# Fitting a nanobody to a thioredoxin-like fold

How does a protein grip a surface where greasy side chains lie among charges and backbone groups? Covering hydrocarbon is favorable, but burying a polar group without a partner costs energy. Our target, a thioredoxin-like fold domain-containing protein, poses this problem across a site of helix, strand and loop.

Target sequence: MQFVITTTFVRGYMSKKAVFYHAGCPVCVDAEKNVANALDRSRYSVEIVHLGEQKGRITEAEAAGVKSVPALVLEGQPFHINFGAGLDALK

Starting nanobody: QVQLQESGGGLVQAGGSLRLSCAASGTTSRIYYSGWYRQAPGKQREWVAGIAIDGRTGYADFVKGRFTISRDNAKNTVFLQMNSLKPEDTAVYYCNRLEFGPTVLYAPWGKGTQVTVSS

Predicted structure:
Amino acid sequence: MQFVITTTFVRGYMSKKAVFYHAGCPVCVDAEKNVANALDRSRYSVEIVHLGEQKGRITEAEAAGVKSVPALVLEGQPFHINFGAGLDALK
Amino acid sequence: QVQLQESGGGLVQAGGSLRLSCAASGTTSRIYYSGWYRQAPGKQREWVAGIAIDGRTGYADFVKGRFTISRDNAKNTVFLQMNSLKPEDTAVYYCNRLEFGPTVLYAPWGKGTQVTVSS
């Protein structure tokens, strides 16, 4: 098993990397509260990425298999909370 | 902790079909998301299909309508119906899921189920 996170985000505190991608929609706000913020921070390094604000990060989300937001990428694999808004709509 | 068991793989000729199953034990939590993933030798694991809490589904582009994800919530089981199989679908297939509870949980990856498609 391999963390697939850029080395600039992991500095020895966390065992696993998580990235939560969203675009500020109502479903995204609920998912951030109930999913991303509920992850155990002693076990996960959680990064919150707003793809509407950080459009340069859309390509990395696509490479990880993200099809829609909100989505949580754990250990390089996507978990989609909702298949509503696709990433093309954010470009 | 939740344990996941993949089954239904096997050897099949190109154009054939297989139905994969993912059984989960140990929890009655609400499931935000269930997904199928695959890994061929020497390649990274890649997402294949997913089903969200409200029943919406999504598929990787290479699926092109050939696979269908579904679930039976009463049996805590998720399925992948794989039709029109091609040799490039050969891989170990894994399931995983994201559960709602006091904390968000996902299961350790299981051993997977081997799918081998001969030409």
């Amino acid at each position: 098993m391999q963390f697939v996170i850029t080395t600039t985000f992991v500095r020895g505190y966390m065992s696993k990397k998580a990235v939560f991608y969203h675009a500020g929609c109502p479903v995204c706000v609920d998912a951030e509260k109930n999913v991303a913020n509920a992850l155990d921070r002693s076990r996960y390094s959680v990064e919150i990425v707003h793809l509407g604000e950080q459009k340069g990060r859309i390509t990395e989300a696509e490479a990880a298999g993200v099809k829609s937001v909100p989505a949580l990428v754990l250990e390089g694999q996507p978990f989609h909370i909702n298949f509503g808004a696709g990433l093309d709509a954010l470009k | 902790q939740v344990q996941l068991q993949e089954s239904g793989g096997g050897l099949v000729q190109a154009g054939g079909s297989l139905r994969l199953s993912c059984a989960a034990s140990g929890t009655t939590s609400r499931i935000y998301y269930s997904g199928w993933y695959r890994q061929a030798p020497g390649k990274q694991r890649e997402w294949v299909a997913g089903i969200a809490i409200d029943g919406r589904t999504g598929y990787a582009d290479f699926v092109k309508g050939r696979f269908t994800i579904s679930r039976d919530n009463a049996k805590n089981t998720v399925f992948l119906q794989m039709n029109s199989l091609k040799p490039e679908d050969t891989a170990v297939y894994y399931c995983n899921r994201l559960e709602f509870g006091p904390t968000v949980l996902y299961a350790p990856w299981g051993k997977g189920t081997q799918v081998t498609v001969s030409s």

All structures and binding effects here are computed predictions rather than experimental measurements. Each design is compared with the parent sequence, the best so far. Mutations are always in the binder, which is numbered sequentially rather than by an antibody scheme.

## 1. Tyr33 to Ile

This CDR1 mutation is predicted to be tolerated, and the parent sequence stays. Tyrosine lies against target Phe79, His80 and Phe83, whereas isoleucine meets Phe79 and Ile81. One hydrophobic fit apparently substitutes for another.

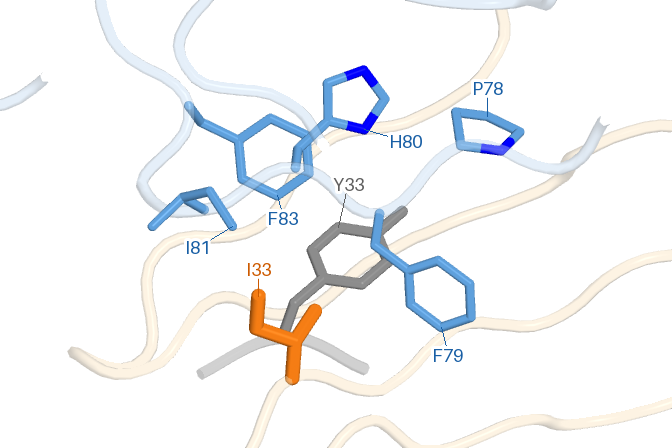
Tyr33 to Ile near target Phe79, His80, Ile81 and Phe83, with the old side chain gray, the new orange and target residues blue. Only one of the repeated predictions is pictured each time, with dashes for its possible hydrogen bonds; the text follows the consensus of the predictions, so the two can differ.

## 2. Gly50 to Glu

The design scores far below the parent sequence. Gly50, in CDR2, grazes target Phe83, and with glutamate no reliable complex emerges. There may be no room for a side chain, especially a charged one.

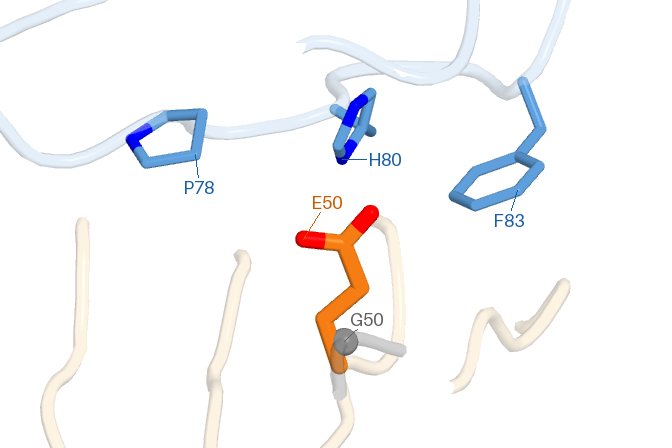
Gly50 to Glu beside target Pro78, His80 and Phe83.

## 3. Thr57 to Ile, Gly58 to Ser

The pair comes out far behind in the prediction. Both original CDR2 residues skim target Phe83, and the variant's placement is uncertain. Losing glycine's compactness could matter, but neither mutation is isolated.

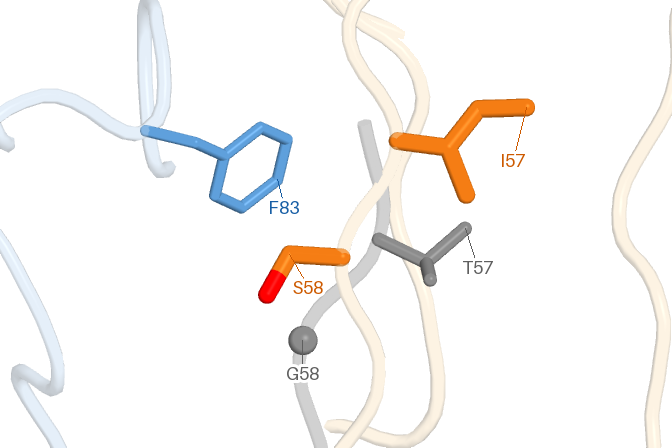
Thr57 to Ile and Gly58 to Ser, with target Phe83.

## 4. Gly58 to Asp, Arg97 to His, Tyr106 to Gly

These mutations are predicted to be severely damaging, leaving no dependable pose. In CDR3, Arg97 only brushes target Phe79, but Tyr106 covers target Tyr44, Leu74 and Phe79 and hydrogen-bonds to Glu75. Removing that ring or again replacing Gly58 could be responsible.

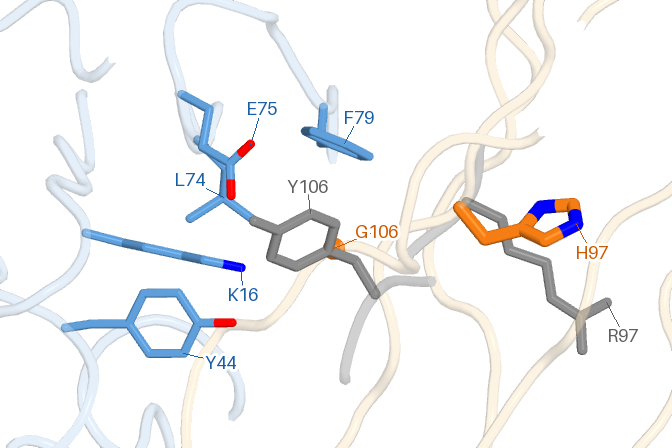
Tyr106 to Gly and Arg97 to His, overlaid on the parent pose near target Tyr44, Leu74, Glu75 and Phe79.

## 5. Tyr33 to Arg, Gly50 to Ser

The modelled interaction gets much weaker, with no trustworthy arrangement. Arginine brings charge to the spot where Tyr33 meets target Phe79, His80 and Phe83, while serine may crowd position 50. Either could explain the loss.

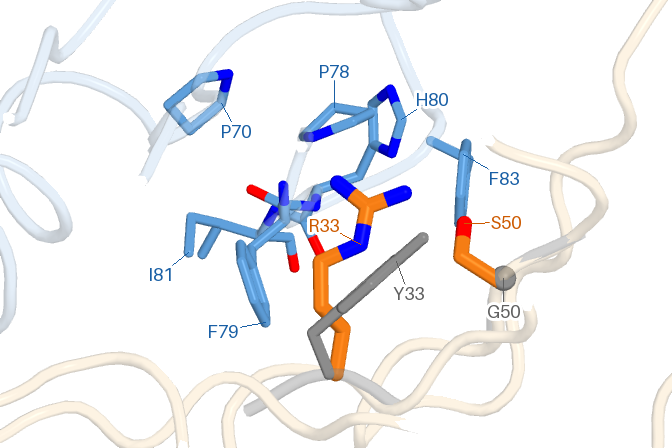
Tyr33 to Arg and Gly50 to Ser, overlaid on the parent pose near target Phe79, His80 and Phe83.

## 6. Tyr33 to Phe, Ile53 to Arg

This design scores level with the parent sequence and is not kept. Phenylalanine preserves the contacts with target Phe79, His80 and Phe83, suggesting that the hydroxyl is dispensable. Position 53, previously without a steady partner, just reaches target Ile81.

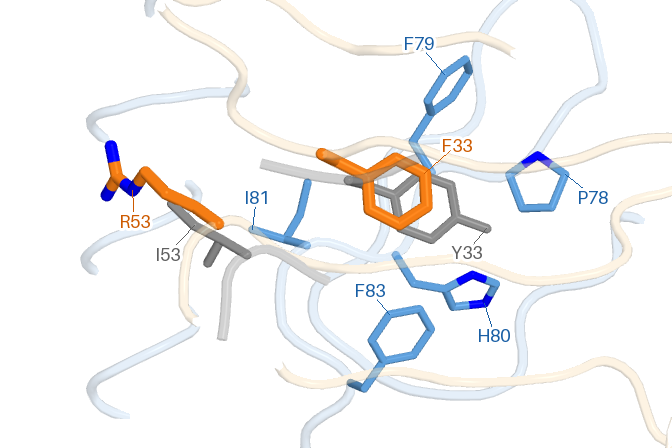
Tyr33 to Phe and Ile53 to Arg beside target Phe79, His80, Ile81 and Phe83.

## 7. Ala52 to Trp, Arg56 to Met

By the score, this design is far inferior. Both original CDR2 residues rest against target Phe83, and the variant finds no convincing pose. Tryptophan's bulk is a plausible cause, though methionine may contribute.

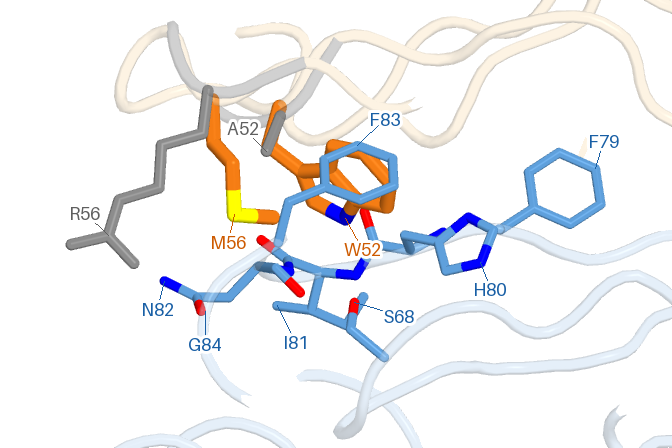
Ala52 to Trp and Arg56 to Met, overlaid on the parent pose near target Ile81, Asn82 and Phe83.

## 8. Gly50 to Phe, Tyr106 to Phe

The prediction puts this pair far behind, without a reliable complex. Phe106 lacks the hydroxyl for bonding to target Glu75. Suspicion falls more on position 50, beside target Phe83, since charged, small and aromatic replacements all accompany large losses.

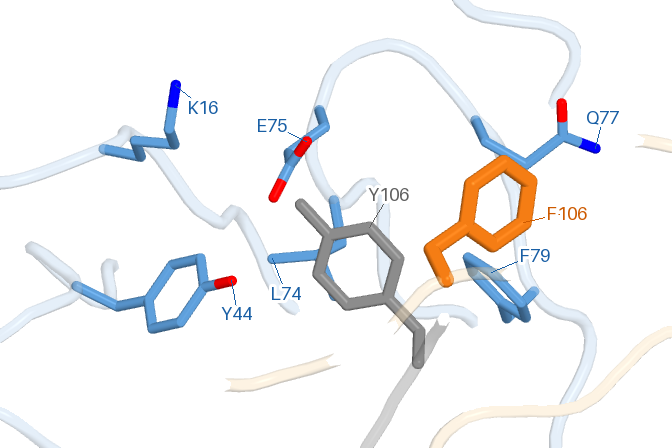
Tyr106 to Phe near target Tyr44, Leu74, Glu75 and Phe79.

## 9. Tyr32 to Pro, Tyr33 to Trp, Thr103 to Tyr

The modelled interaction gets weaker. Proline gives up Tyr32's contacts with target Val35 and Ile81. Trp33 trades target Phe83 for Ile81 and bonds to the His80 backbone, while position 103 still only grazes target Ala38. Lost packing may outweigh the new bond.

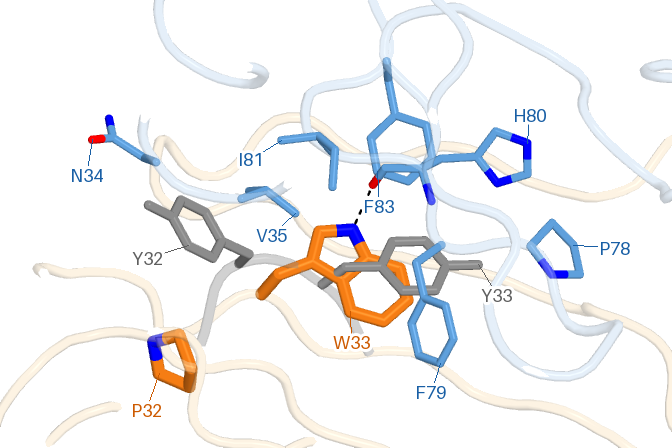
Tyr32 to Pro and Tyr33 to Trp near target Val35, Phe79, His80 and Ile81.

## 10. Tyr106 to Arg

This mutation is predicted to be advantageous and gives the new parent sequence. Arginine loses target Tyr44 but keeps Leu74 and Phe79, and a salt bridge to Glu75 replaces the hydrogen bond. Binder Tyr37 also gains target Phe79. These changes apparently outweigh the like charge of nearby target Lys16.

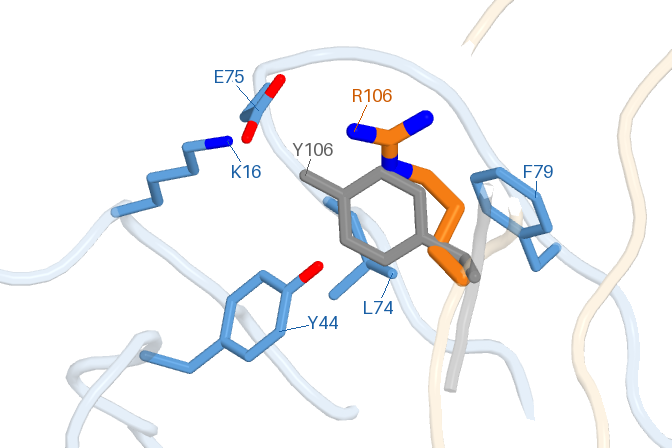
Tyr106 to Arg among target Lys16, Leu74, Glu75 and Phe79.

## 11. Tyr32 to Gln, Tyr33 to Ile, Arg106 to Leu

The prediction is essentially unchanged, so the parent sequence stands. Gln32 loses contact with target Asn34 and Val35, while Ile33 swaps target Phe83 for Ile81. Leu106 keeps target Leu74 and Phe79, shedding both the salt bridge and the proximity of like charges. Gains and losses may cancel.

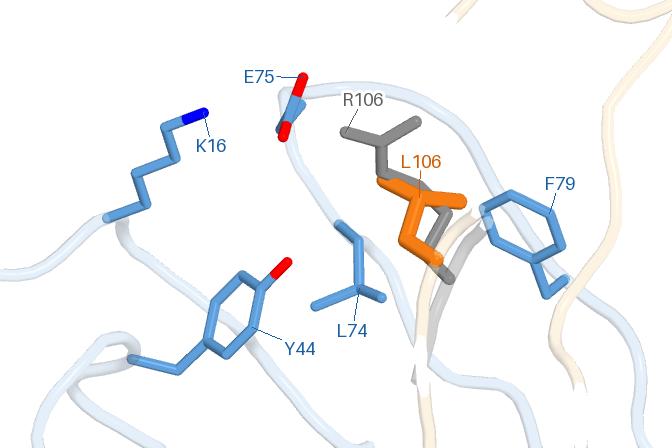
Arg106 to Leu among target Lys16, Leu74, Glu75 and Phe79.

## 12. Arg56 to Ser, Phe100 to Leu

The pair scores above the parent sequence and replaces it. Like arginine, Ser56 touches target Phe83 and hydrogen-bonds to its backbone. Leu100, in CDR3, brushes target Asn34, where phenylalanine has no steady contact in the parent. Such similar contacts leave the gain unexplained.

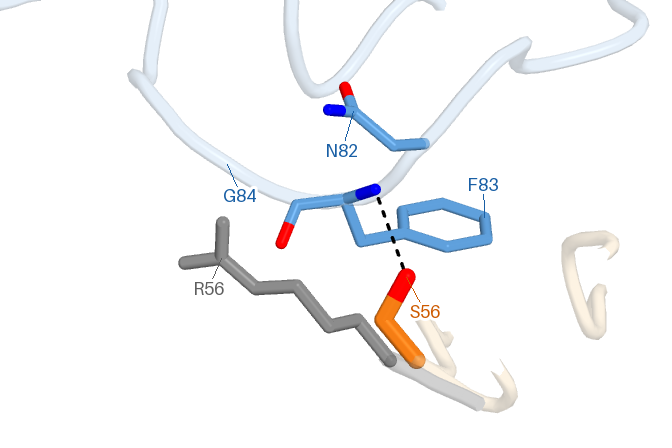
Arg56 to Ser beside target Asn82, Phe83 and Gly84.

## 13. Tyr33 to Phe, Leu98 to Glu, Thr103 to Pro

The design falls far behind in the prediction and has no credible pose. Phe33 is tolerated in design 6. The likelier problem is a carboxylate where Leu98 meets hydrophobic target Leu72 and Phe79, although proline could also distort CDR3 near target Asp40.

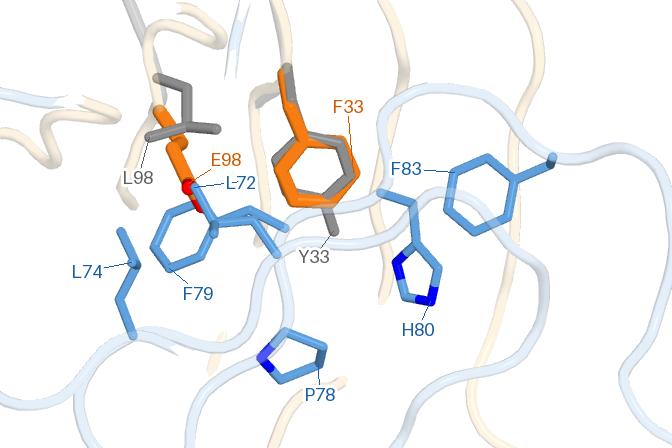
Tyr33 to Phe and Leu98 to Glu, overlaid on the parent pose near target Leu72, Phe79 and Phe83.

## 14. Ala52 to Met

This mutation is predicted to be strongly damaging. Alanine touches target Asn82, and methionine adds Ile81 and Phe83, but binder Ser56 loses its bond to the Phe83 backbone. Extra bulk probably disturbs the fit, as it may with tryptophan, so more contact need not help.

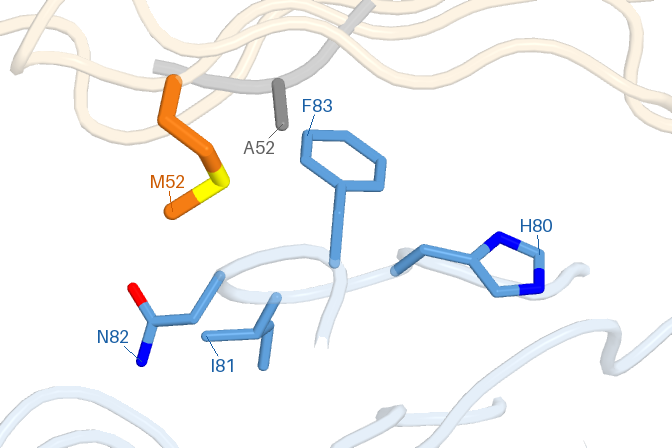
Ala52 to Met against target Ile81, Asn82 and Phe83.

## 15. Thr57 to Asp, Arg97 to Lys, Arg106 to Ser

The combination is predicted to be tolerated but is not retained. Asp57 still skims target Phe83, while Lys97 loses a faint contact with Phe79. Ser106 releases target Leu74 and Phe79, though it also removes the charge near Lys16. Arg106 already lacks its salt bridge in this parent, which may soften the loss.

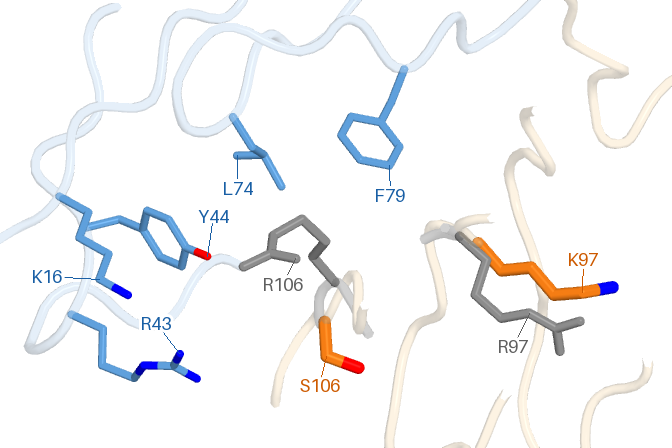
Arg106 to Ser and Arg97 to Lys near target Lys16, Leu74 and Phe79.

## 16. Tyr32 to Leu, Ile53 to Tyr, Thr103 to Gly

This design comes out ahead in the prediction and becomes the parent sequence. Leu32 retains target Val35 and Ile81, and Tyr53 newly grazes Ile81. Gly103 turns a faint contact with target Asp40 into a backbone-to-backbone hydrogen bond, perhaps through added flexibility.

The pose shifts too. Binder Asp54 bonds to target Asn82 and Tyr37 to Gln77, while framework hydrogen bonds involving binder Arg45 and the target Pro78 backbone disappear. No single mutation can take the credit.

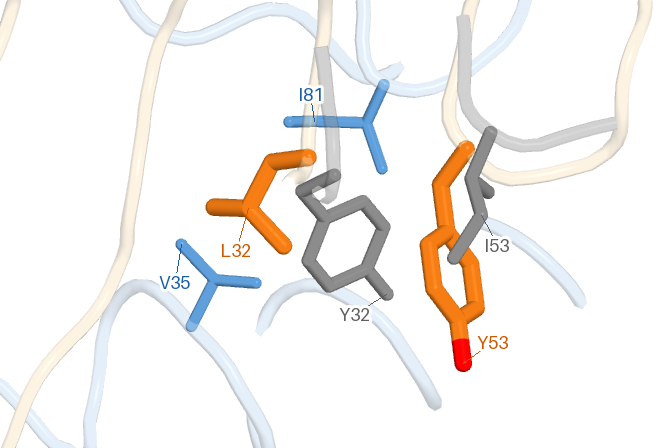
Tyr32 to Leu and Ile53 to Tyr beside target Val35 and Ile81.

## 17. Tyr33 to Asn, Tyr53 to Phe, Leu98 to Phe

The modelled interaction gets far weaker. Asn33 bonds to the target His80 backbone but abandons Phe79 and Phe83, and Phe53 loses its light touch on Ile81. Phe98 extends from target Phe79 to Leu72 and Ile81, while binder Leu32 and Ala52 lose Ile81. Reduced hydrophobic cover at 33 or crowding at 98 could be responsible.

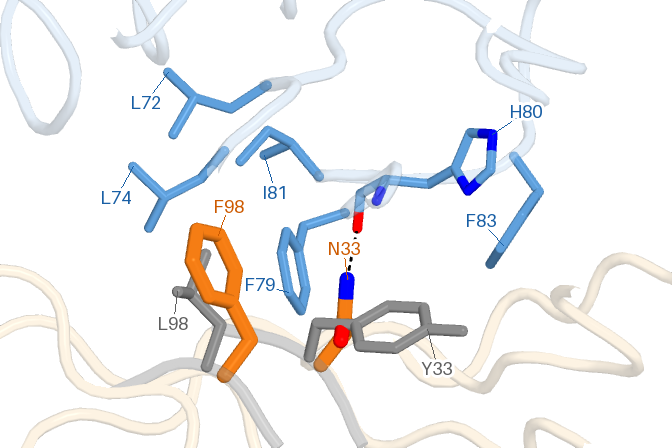
Tyr33 to Asn and Leu98 to Phe near target Leu72, Phe79, His80 and Ile81.

## What the target asks of a binder

Design 16 is the best overall, scoring far above the start with a confidently predicted interface. It carries Leu32, Tyr53, Ser56, Leu100, Gly103 and Arg106.

Final sequence: QVQLQESGGGLVQAGGSLRLSCAASGTTSRILYSGWYRQAPGKQREWVAGIAYDGSTGYADFVKGRFTISRDNAKNTVFLQMNSLKPEDTAVYYCNRLELGPGVLRAPWGKGTQVTVSS

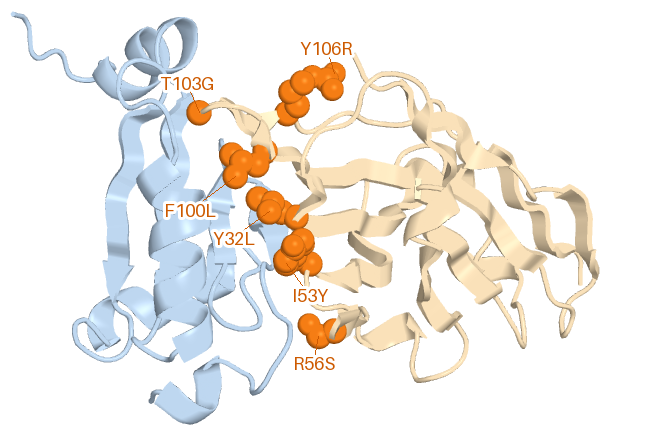
The final complex, with the target pale blue, the binder pale orange and side chains that differ from the start as orange spheres.

The predictions favor hydrophobic cover over target Phe79 to Phe83: Tyr, Phe or Ile at binder position 33 and leucine at 98, supported by Leu32 against target Val35 and Ile81 and framework Trp47 against Phe83. Binder Leu105 covers target Leu39, Tyr44 and Leu74.

Polar anchors surround this core. Binder Tyr37 and Asn96 bond to target Gln77, Asp54 to Asn82, Ser56 to the Phe83 backbone and Gly103 to the Asp40 backbone. Arginine at 106 is favored over tyrosine, although that position appears forgiving.

The clearest predicted hazards are a side chain at Gly50 and extra bulk at Ala52. With less certainty, because these mutations come in combinations, the predictions also favor keeping Gly58 and avoiding charged or strongly polar residues at 33 and 98.